# A nanobody on the helical face of a tail assembly chaperone

The surface covered by this nanobody was a helical face of a tail assembly chaperone from a viral metagenome, where hydrophobic side chains lay among charged ones. Every structure and outcome below came from computational prediction, assessed at the interface, and none was measured.

Target: MPRLTIDLEKSLYPPIEVEIDGKIFVLKKVTQKMLKKIGQLDEEIPKGNLEAAWERLEVLFGPHKIFSNLDIFQVGQIIGFVIKSIMTTDKEEKKASRPEEKKSLS

Starting nanobody: QVQLVESGGGLVQAGGSLRLSCAASRSILSSHNVGWYRQAPGKQRELVADIRAFLGIKYADSVKGRFTIARDNAKNTAYLQMNSLKPEDTAVYYCNAREFGFPGLGLWGQGTQVTVSS

Predicted complex (target, then binder):
């Protein structure tokens, strides 16, 4: 009898890694809940809730004291890198074209 | 210098359609959230439609079902298809692109006028 087994701790391959001052933070899984929270926090930043900028890191990697040493532009760089990395494997882009066709166009 | 250039505006009768284009001068739309805003005389600039990473598409209530936003990352262009136009849609329409991670820092085009006559 066929059985599909899902490991809730692993789905992103390769994992996305961010190095901050010699420490490596690893994102192995991205859930819909995490992405929804990131989007909500992004809406708060232009309203003046600047703490939401750093809170995005905690959504992705959990709390860590080193994050308070980052300025808002460094936080933006990290979040932008993570989002772009996820988007390059995003099913919506793959639905628009095949991987081999995109490779031949790049 | 990245530039956004809107086109496709003009004069149209109520009930008509227009398709706006927003062309980026560089290959940036795969790393940016993209939206359309509008500003009527004497009013504040308001969101019309926005394509956001992972949150999907957001439309202003006043345009839902009539307007459709799309993007073509290969052509570095975003589009706004506007159907069933009403006089209250008359405004200057602006394209806006915001790099992932920097939601408060956006690139703006110079705008394209849309005028809907009754």
């Amino acid at each position: 009898m066929p059985r599909l087994t899902i490991d809730l701790e692993k789905s992103l391959y390769p994992p996305i890694e961010v190095e901050i001052d010699g420490k490596i933070f690893v994102l192995k899984k991205v859930t819909q809940k995490m992405l929804k929270k990131i989007g909500q926090l992004d809406e708060e930043i232009p309203k003046g809730n600047l703490e939401a900028a750093w809170e995005r890191l905690e959504v992705l990697f959990g709390p860590h004291k080193i994050f308070s040493n980052l300025d808002i532009f460094q936080v933006g760089q990290i979040i932008g890198f993570v989002i772009k990395s996820i988007m390059t494997t995003d099913k919506e882009e793959k639905k628009a074209s095949r991987p081999e066709e995109k490779k031949s166009l790049s | 210098q990245v530039q956004l250039v809107e086109s496709g505006g003009g004069l149209v009768q109520a009930g008509g359609s227009l398709r706006l284009s927003c062309a980026a001068s560089r290959s940036i739309l795969s790393s940016h959230n993209v939206g359309w805003y509008r500003q009527a005389p004497g009013k504040q600039r308001e969101l019309v439609a926005d394509i956001r990473a992972f949150l999907g598409i957001k439309y202003a209530d006043s345009v839902k079902g009539r307007f459709t936003i799309a993007r073509d990352n290969a052509k570095n262009t975003a589009y706004l298809q506007m159907n069933s136009l009403k006089p209250e849609d008359t405004a200057v329409y602006y394209c806006n692109a915001r790099e992932f991670g920097f939601p408060g820092l956006g690139l703006w085009g110079q705008g394209t006028q849309v005028t809907v006559s009754s």

Numbering runs sequentially along each chain, without an antibody scheme. Each round was compared with the baseline, the best design up to that point.

## CDR3 and CDR2 against the helices

The first round put tyrosine in place of Ser31, alanine in place of Gly101 and isoleucine in place of Pro103, and this binder fell far below the baseline in predicted binding. Originally, Ser31 touched target Lys84, the Gly101 backbone hydrogen-bonded to target Arg56, and Pro103 rested against target Asp42, Ile45 and Pro46. The variant could not be placed reliably, and no single swap could be blamed.

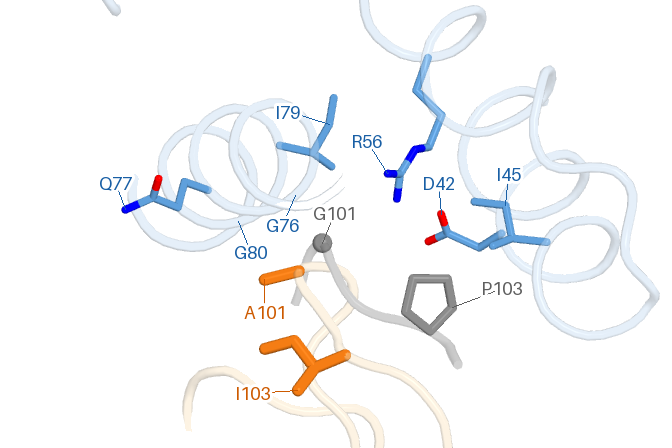
Isoleucine for Pro103 and alanine for Gly101, overlaid on the earlier pose near target Asp42, Ile45 and Arg56, with old side chains gray, new ones orange and target residues blue. Throughout, dashed lines are the polar contacts of just the one model drawn; the description keeps to bonds found in a majority of the models.

Glutamate in place of Gly101 left the nanobody a weaker predicted binder. The glutamate met target Gly76 and Gly80 and formed a salt bridge with target Lys84, but the pose shifted. The backbone bond to Arg56 passed to binder Phe100, and binder Phe102 lost target Gly76 and Gln77. The new charge pair apparently did not repay the rearrangement.

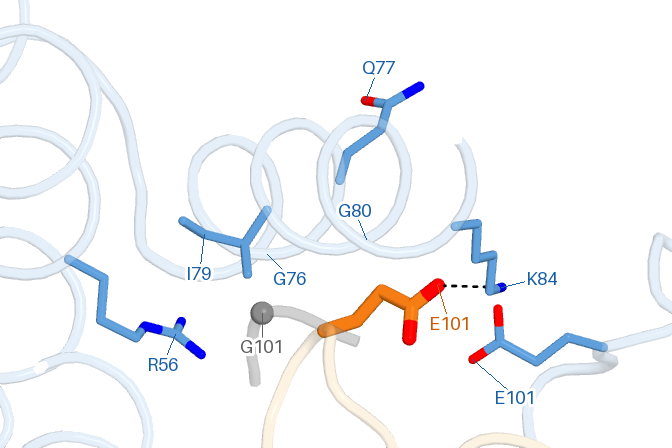
Glutamate for Gly101, near target Arg56, Gly76, Gly80 and Lys84.

Tyrosine in place of Phe54 kept predicted binding about steady. The phenylalanine had sat against target Leu35, Ile83, Ile86 and Met87, and tyrosine kept all but Ile86, while binder Lys58 gained a salt bridge to target Glu43. This greasy patch seemed to tolerate the hydroxyl without rewarding it, and the baseline stayed.

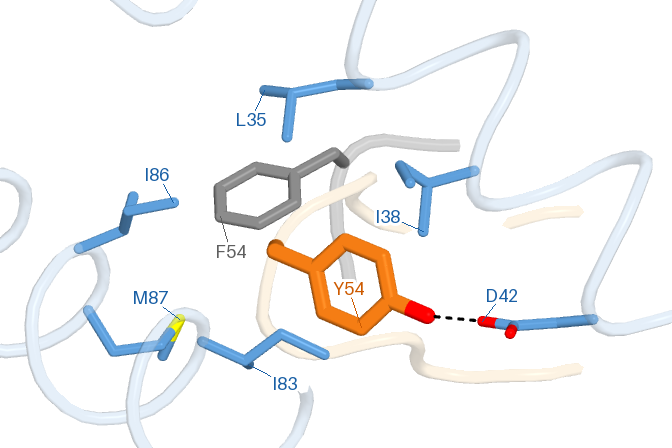
Tyrosine for Phe54, near target Leu35, Ile83, Ile86 and Met87.

What threonine in place of Gly101 did to predicted binding was weaken it sharply. No dependable pose emerged. A branched side chain may have been hard to fit where glycine brought the backbone close enough to bond with target Arg56.

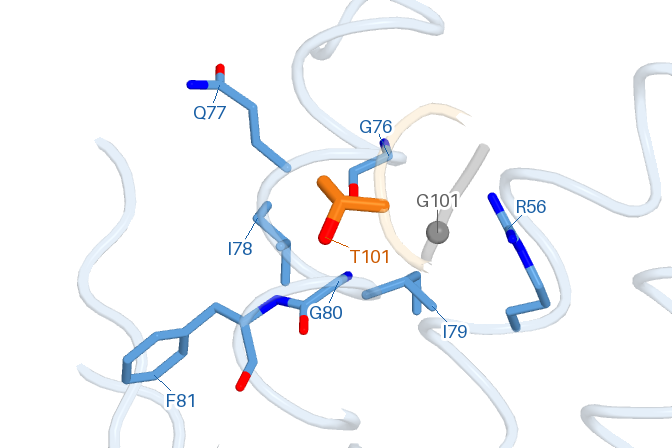
Threonine for Gly101, overlaid on the earlier pose near target Arg56, Gly76 and Gly80.

With histidine in place of Lys58, asparagine in place of Gly101 and arginine in place of Pro103, the modelled interaction was severely undermined. Lys58 had only grazed target Glu43, whereas the other two held CDR3 against target Arg56 and the Ile45 patch. The binding position became uncertain, and the swaps' effects could not be separated.

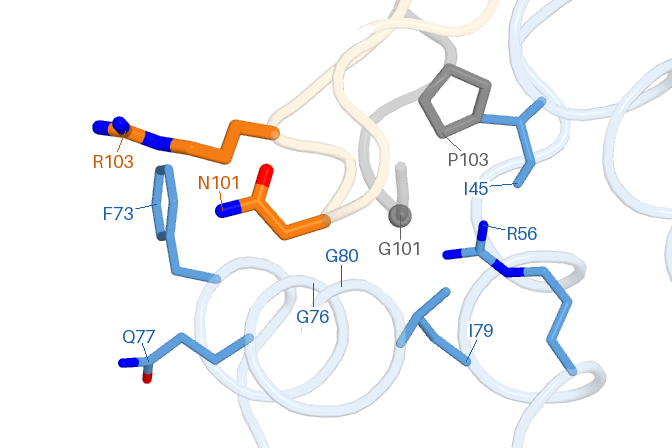
Asparagine for Gly101 and arginine for Pro103, near target Ile45, Arg56 and Phe73.

The binder carrying histidine in place of Phe54 was predicted to underperform the baseline by a wide margin. Its placement was unresolved. Histidine is aromatic but much more polar than phenylalanine, and probably suited the target's Leu35, Ile83, Ile86 and Met87 poorly.

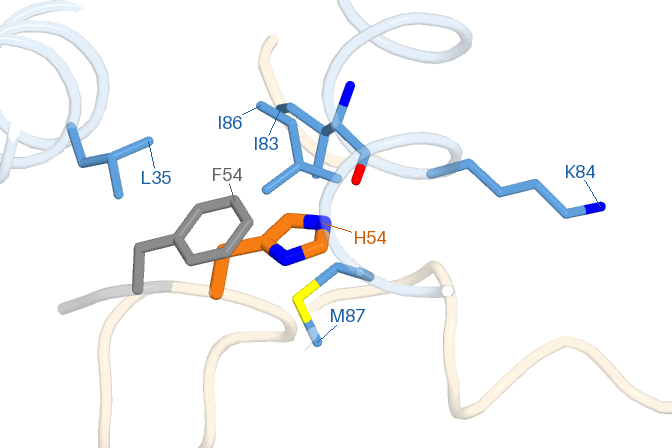
Histidine for Phe54, overlaid on the earlier pose near target Leu35, Ile83 and Met87.

## CDR3 beside Ile45 and Arg56

Methionine in place of Gly104 made the nanobody a stronger predicted binder. Glycine had just brushed target Pro46, while the long, flexible methionine reached target Ile45 and Ile72. It likely helped by covering hydrophobic surface that glycine could not, and this design became the baseline.

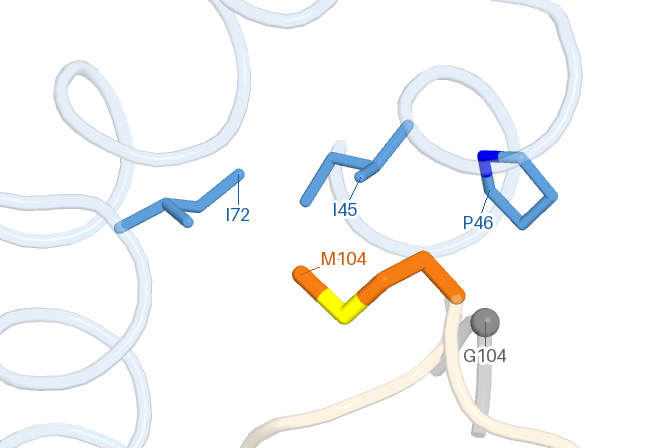
Methionine for Gly104, near target Ile45, Pro46 and Ile72.

On this background, glutamate in place of Gly101 lowered predicted binding steeply. The backbone bond to target Arg56 survived, and the side chain lay against target Gly76 and Gly80. However, the nanobody shifted, gaining hydrogen bonds through Asn33 and Tyr37 but losing the salt bridge from its Arg52 to target Glu43 and the contact of its Phe100 with target Met87. Keeping the Arg56 bond was evidently not enough.

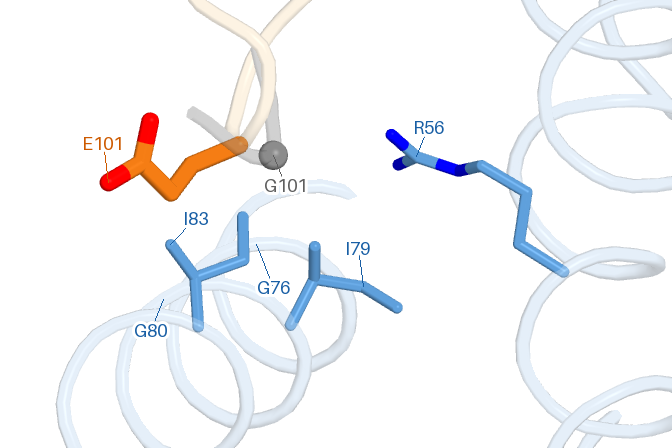
Glutamate for Gly101, near target Arg56, Gly76, Gly80 and Ile83.

## CDR2 and CDR1 around Ile83

Glutamine in place of Ala53 weakened computed binding greatly. Alanine had made only glancing contact with target Ile83, and the variant had no trustworthy pose. A long polar side chain may have been awkward beside that hydrophobic patch.

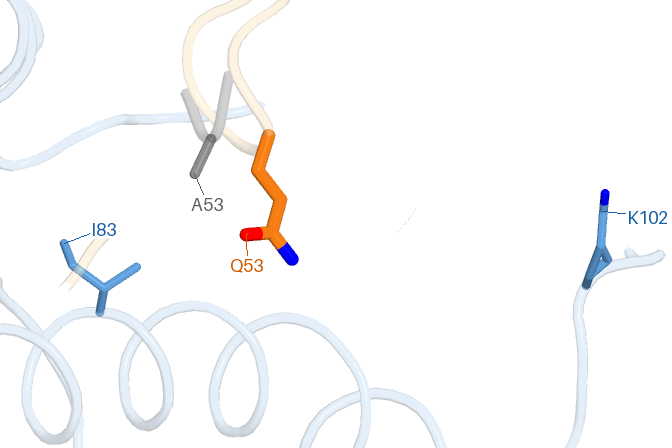
Glutamine for Ala53, near target Ile83 and Lys102.

Due to valine in place of Phe54, the predicted interaction was reinforced. Valine kept target Ile86 and Met87 but gave up Leu35 and Ile83. The pose adjusted, and binder Leu55 left target Gly39 and picked up Leu35. Together with the tyrosine and histidine results, this suggested that the site valued hydrophobicity and did not need a ring. Valine was carried forward.

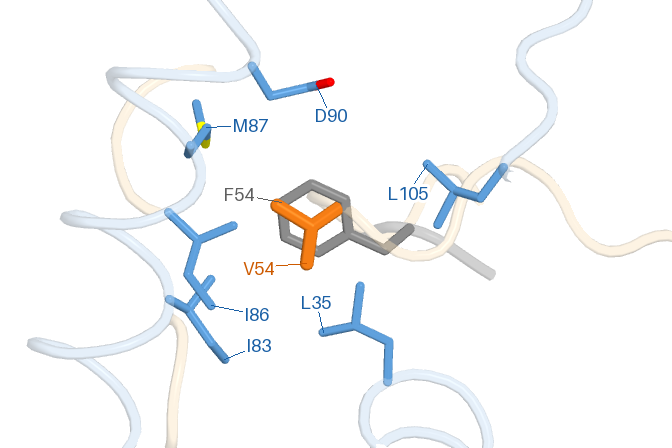
Valine for Phe54, near target Leu35, Ile83, Ile86 and Met87.

The binder with alanine in place of Ser31 trailed the baseline badly in predicted binding. Ser31 no longer had a consistent target contact, and alanine made none either. Still, the pose moved, bringing binder Tyr37 and Leu47 against target Glu43. The contacts did not explain why so small a swap cost so much.

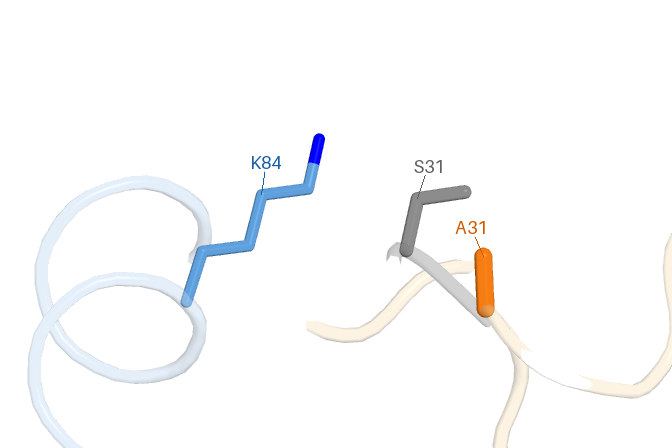
Alanine for Ser31, near target Lys84.

## Across the three loops

Threonine in place of Gly101, tried on this baseline, left a much weaker predicted binder. It touched target Gly80 but lost glycine's bond to Arg56. As the nanobody shifted, its Val54 lost target Ile86, its Phe102 lost Gln77 and its Pro103 lost Asp42. As with glutamate, a side chain here seemed to push the binder out of register.

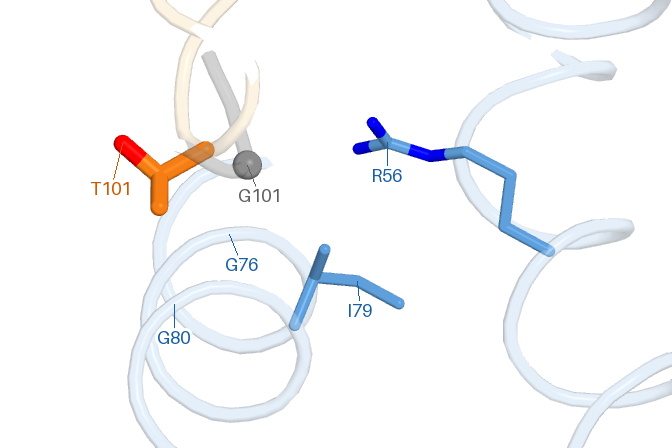
Threonine for Gly101, near target Arg56, Gly76 and Gly80.

Arginine in place of Ile28, proline in place of Ala53 and serine in place of Gly106 together raised predicted binding. Positions 28 and 106 had no lasting target contact before or after. Proline settled against target Met87, which alanine had only skimmed, and may have stiffened CDR2. No swap was tested alone, so the credit stayed shared, and all three joined the baseline.

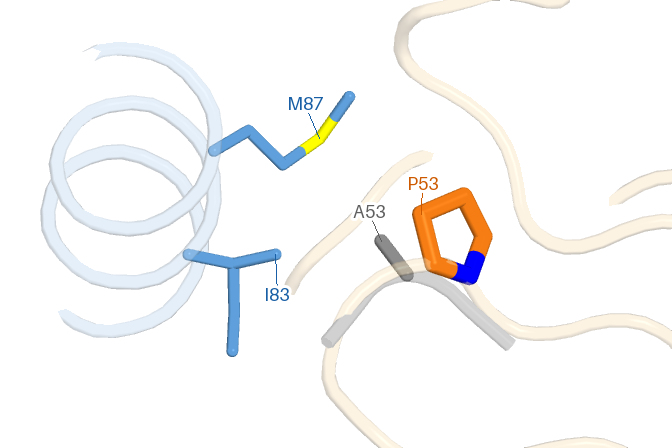
Proline for Ala53, near target Ile83 and Met87.

The next round put phenylalanine in place of Val54, isoleucine in place of Met104 and glycine in place of Ser106, which weakened predicted binding drastically. In the baseline, Val54 by now touched target Leu35, Ile83, Ile86 and Met87, Met104 covered target Ile45 and Ile72, and Ser106 stood clear. No convincing pose was found. Two swaps restored starting residues, but in a changed setting, so isoleucine could not be singled out.

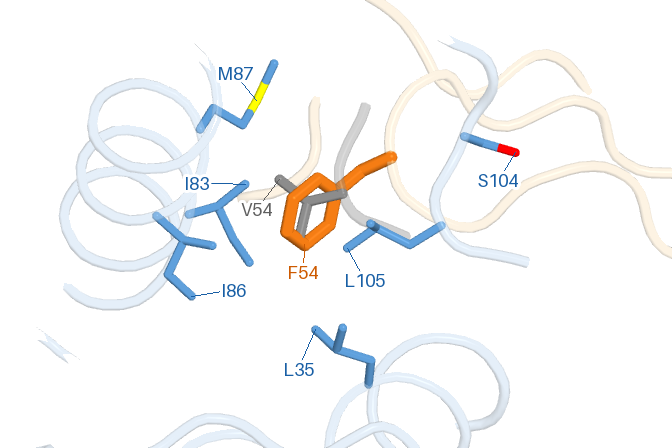
Phenylalanine for Val54, near target Leu35, Ile83, Ile86 and Met87.

## CDR3 around Phe73

With phenylalanine in place of Met104, the predicted strength of the interaction was essentially undisturbed. The ring kept target Ile45 and Ile72 and added Phe73, while binder Glu99 gained a salt bridge to target Lys84. Either large hydrophobe seemed to serve, and the extra contacts brought no clear advantage, so methionine stayed.

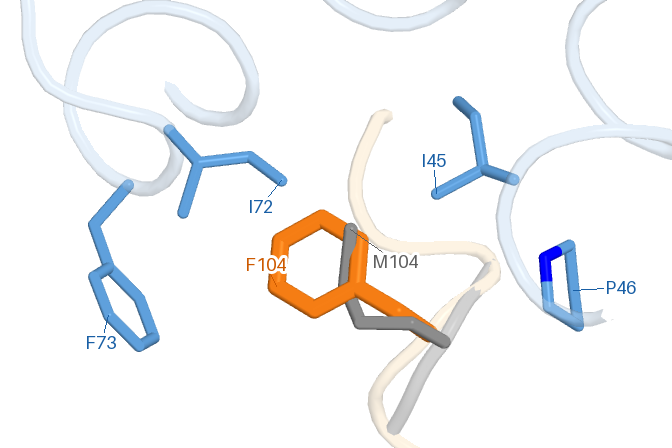
Phenylalanine for Met104, near target Ile45, Ile72 and Phe73.

The binder carrying histidine in place of Phe102 was predicted to bind far less well than the baseline. Phenylalanine had lain across target Phe73, Gly76 and Gln77, and the variant could not be positioned with confidence. A smaller, more polar ring probably covered that surface poorly.

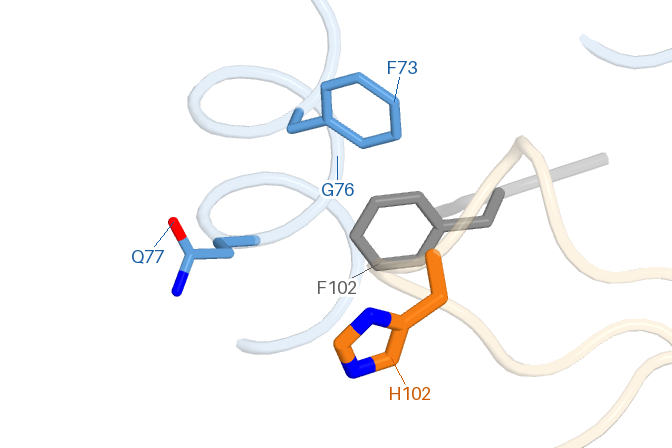
Histidine for Phe102, overlaid on the earlier pose near target Phe73, Gly76 and Gln77.

## What this surface wanted

The best design combined Arg28, Pro53, Val54, Met104 and Ser106. It had a confidently modelled interface and was predicted to bind far better than the starting nanobody.

Final nanobody: QVQLVESGGGLVQAGGSLRLSCAASRSRLSSHNVGWYRQAPGKQRELVADIRPVLGIKYADSVKGRFTIARDNAKNTAYLQMNSLKPEDTAVYYCNAREFGFPMLSLWGQGTQVTVSS

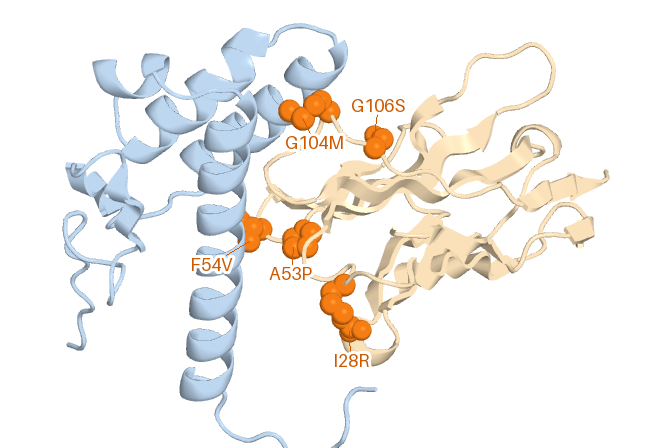
The final complex, with the target pale blue, the binder pale orange and side chains that differ from the start as orange spheres.

The predictions favored hydrophobic cover on two patches. Around target Leu35, Ile83, Ile86 and Met87, the binder did best with compact Val54, supported by Pro53, Leu55 and Phe100. Around target Ile45, Ile72 and Phe73, the favored arrangement was Phe102, Pro103 and a large hydrophobe at 104, either methionine or phenylalanine.

Between the patches, the predictions favored glycine at binder position 101, with its backbone bonded to target Arg56. Binder Arg52 and Lys58 supplied positive charge for target Glu43, though neither was tested alone.

The swaps to avoid, by these predictions, were any of the side chains tried at 101, histidine at 54 or 102, glutamine at 53 and alanine at 31. New salt bridges and hydrogen bonds were no guarantee of better predicted binding, especially when established contacts slipped to make room for them.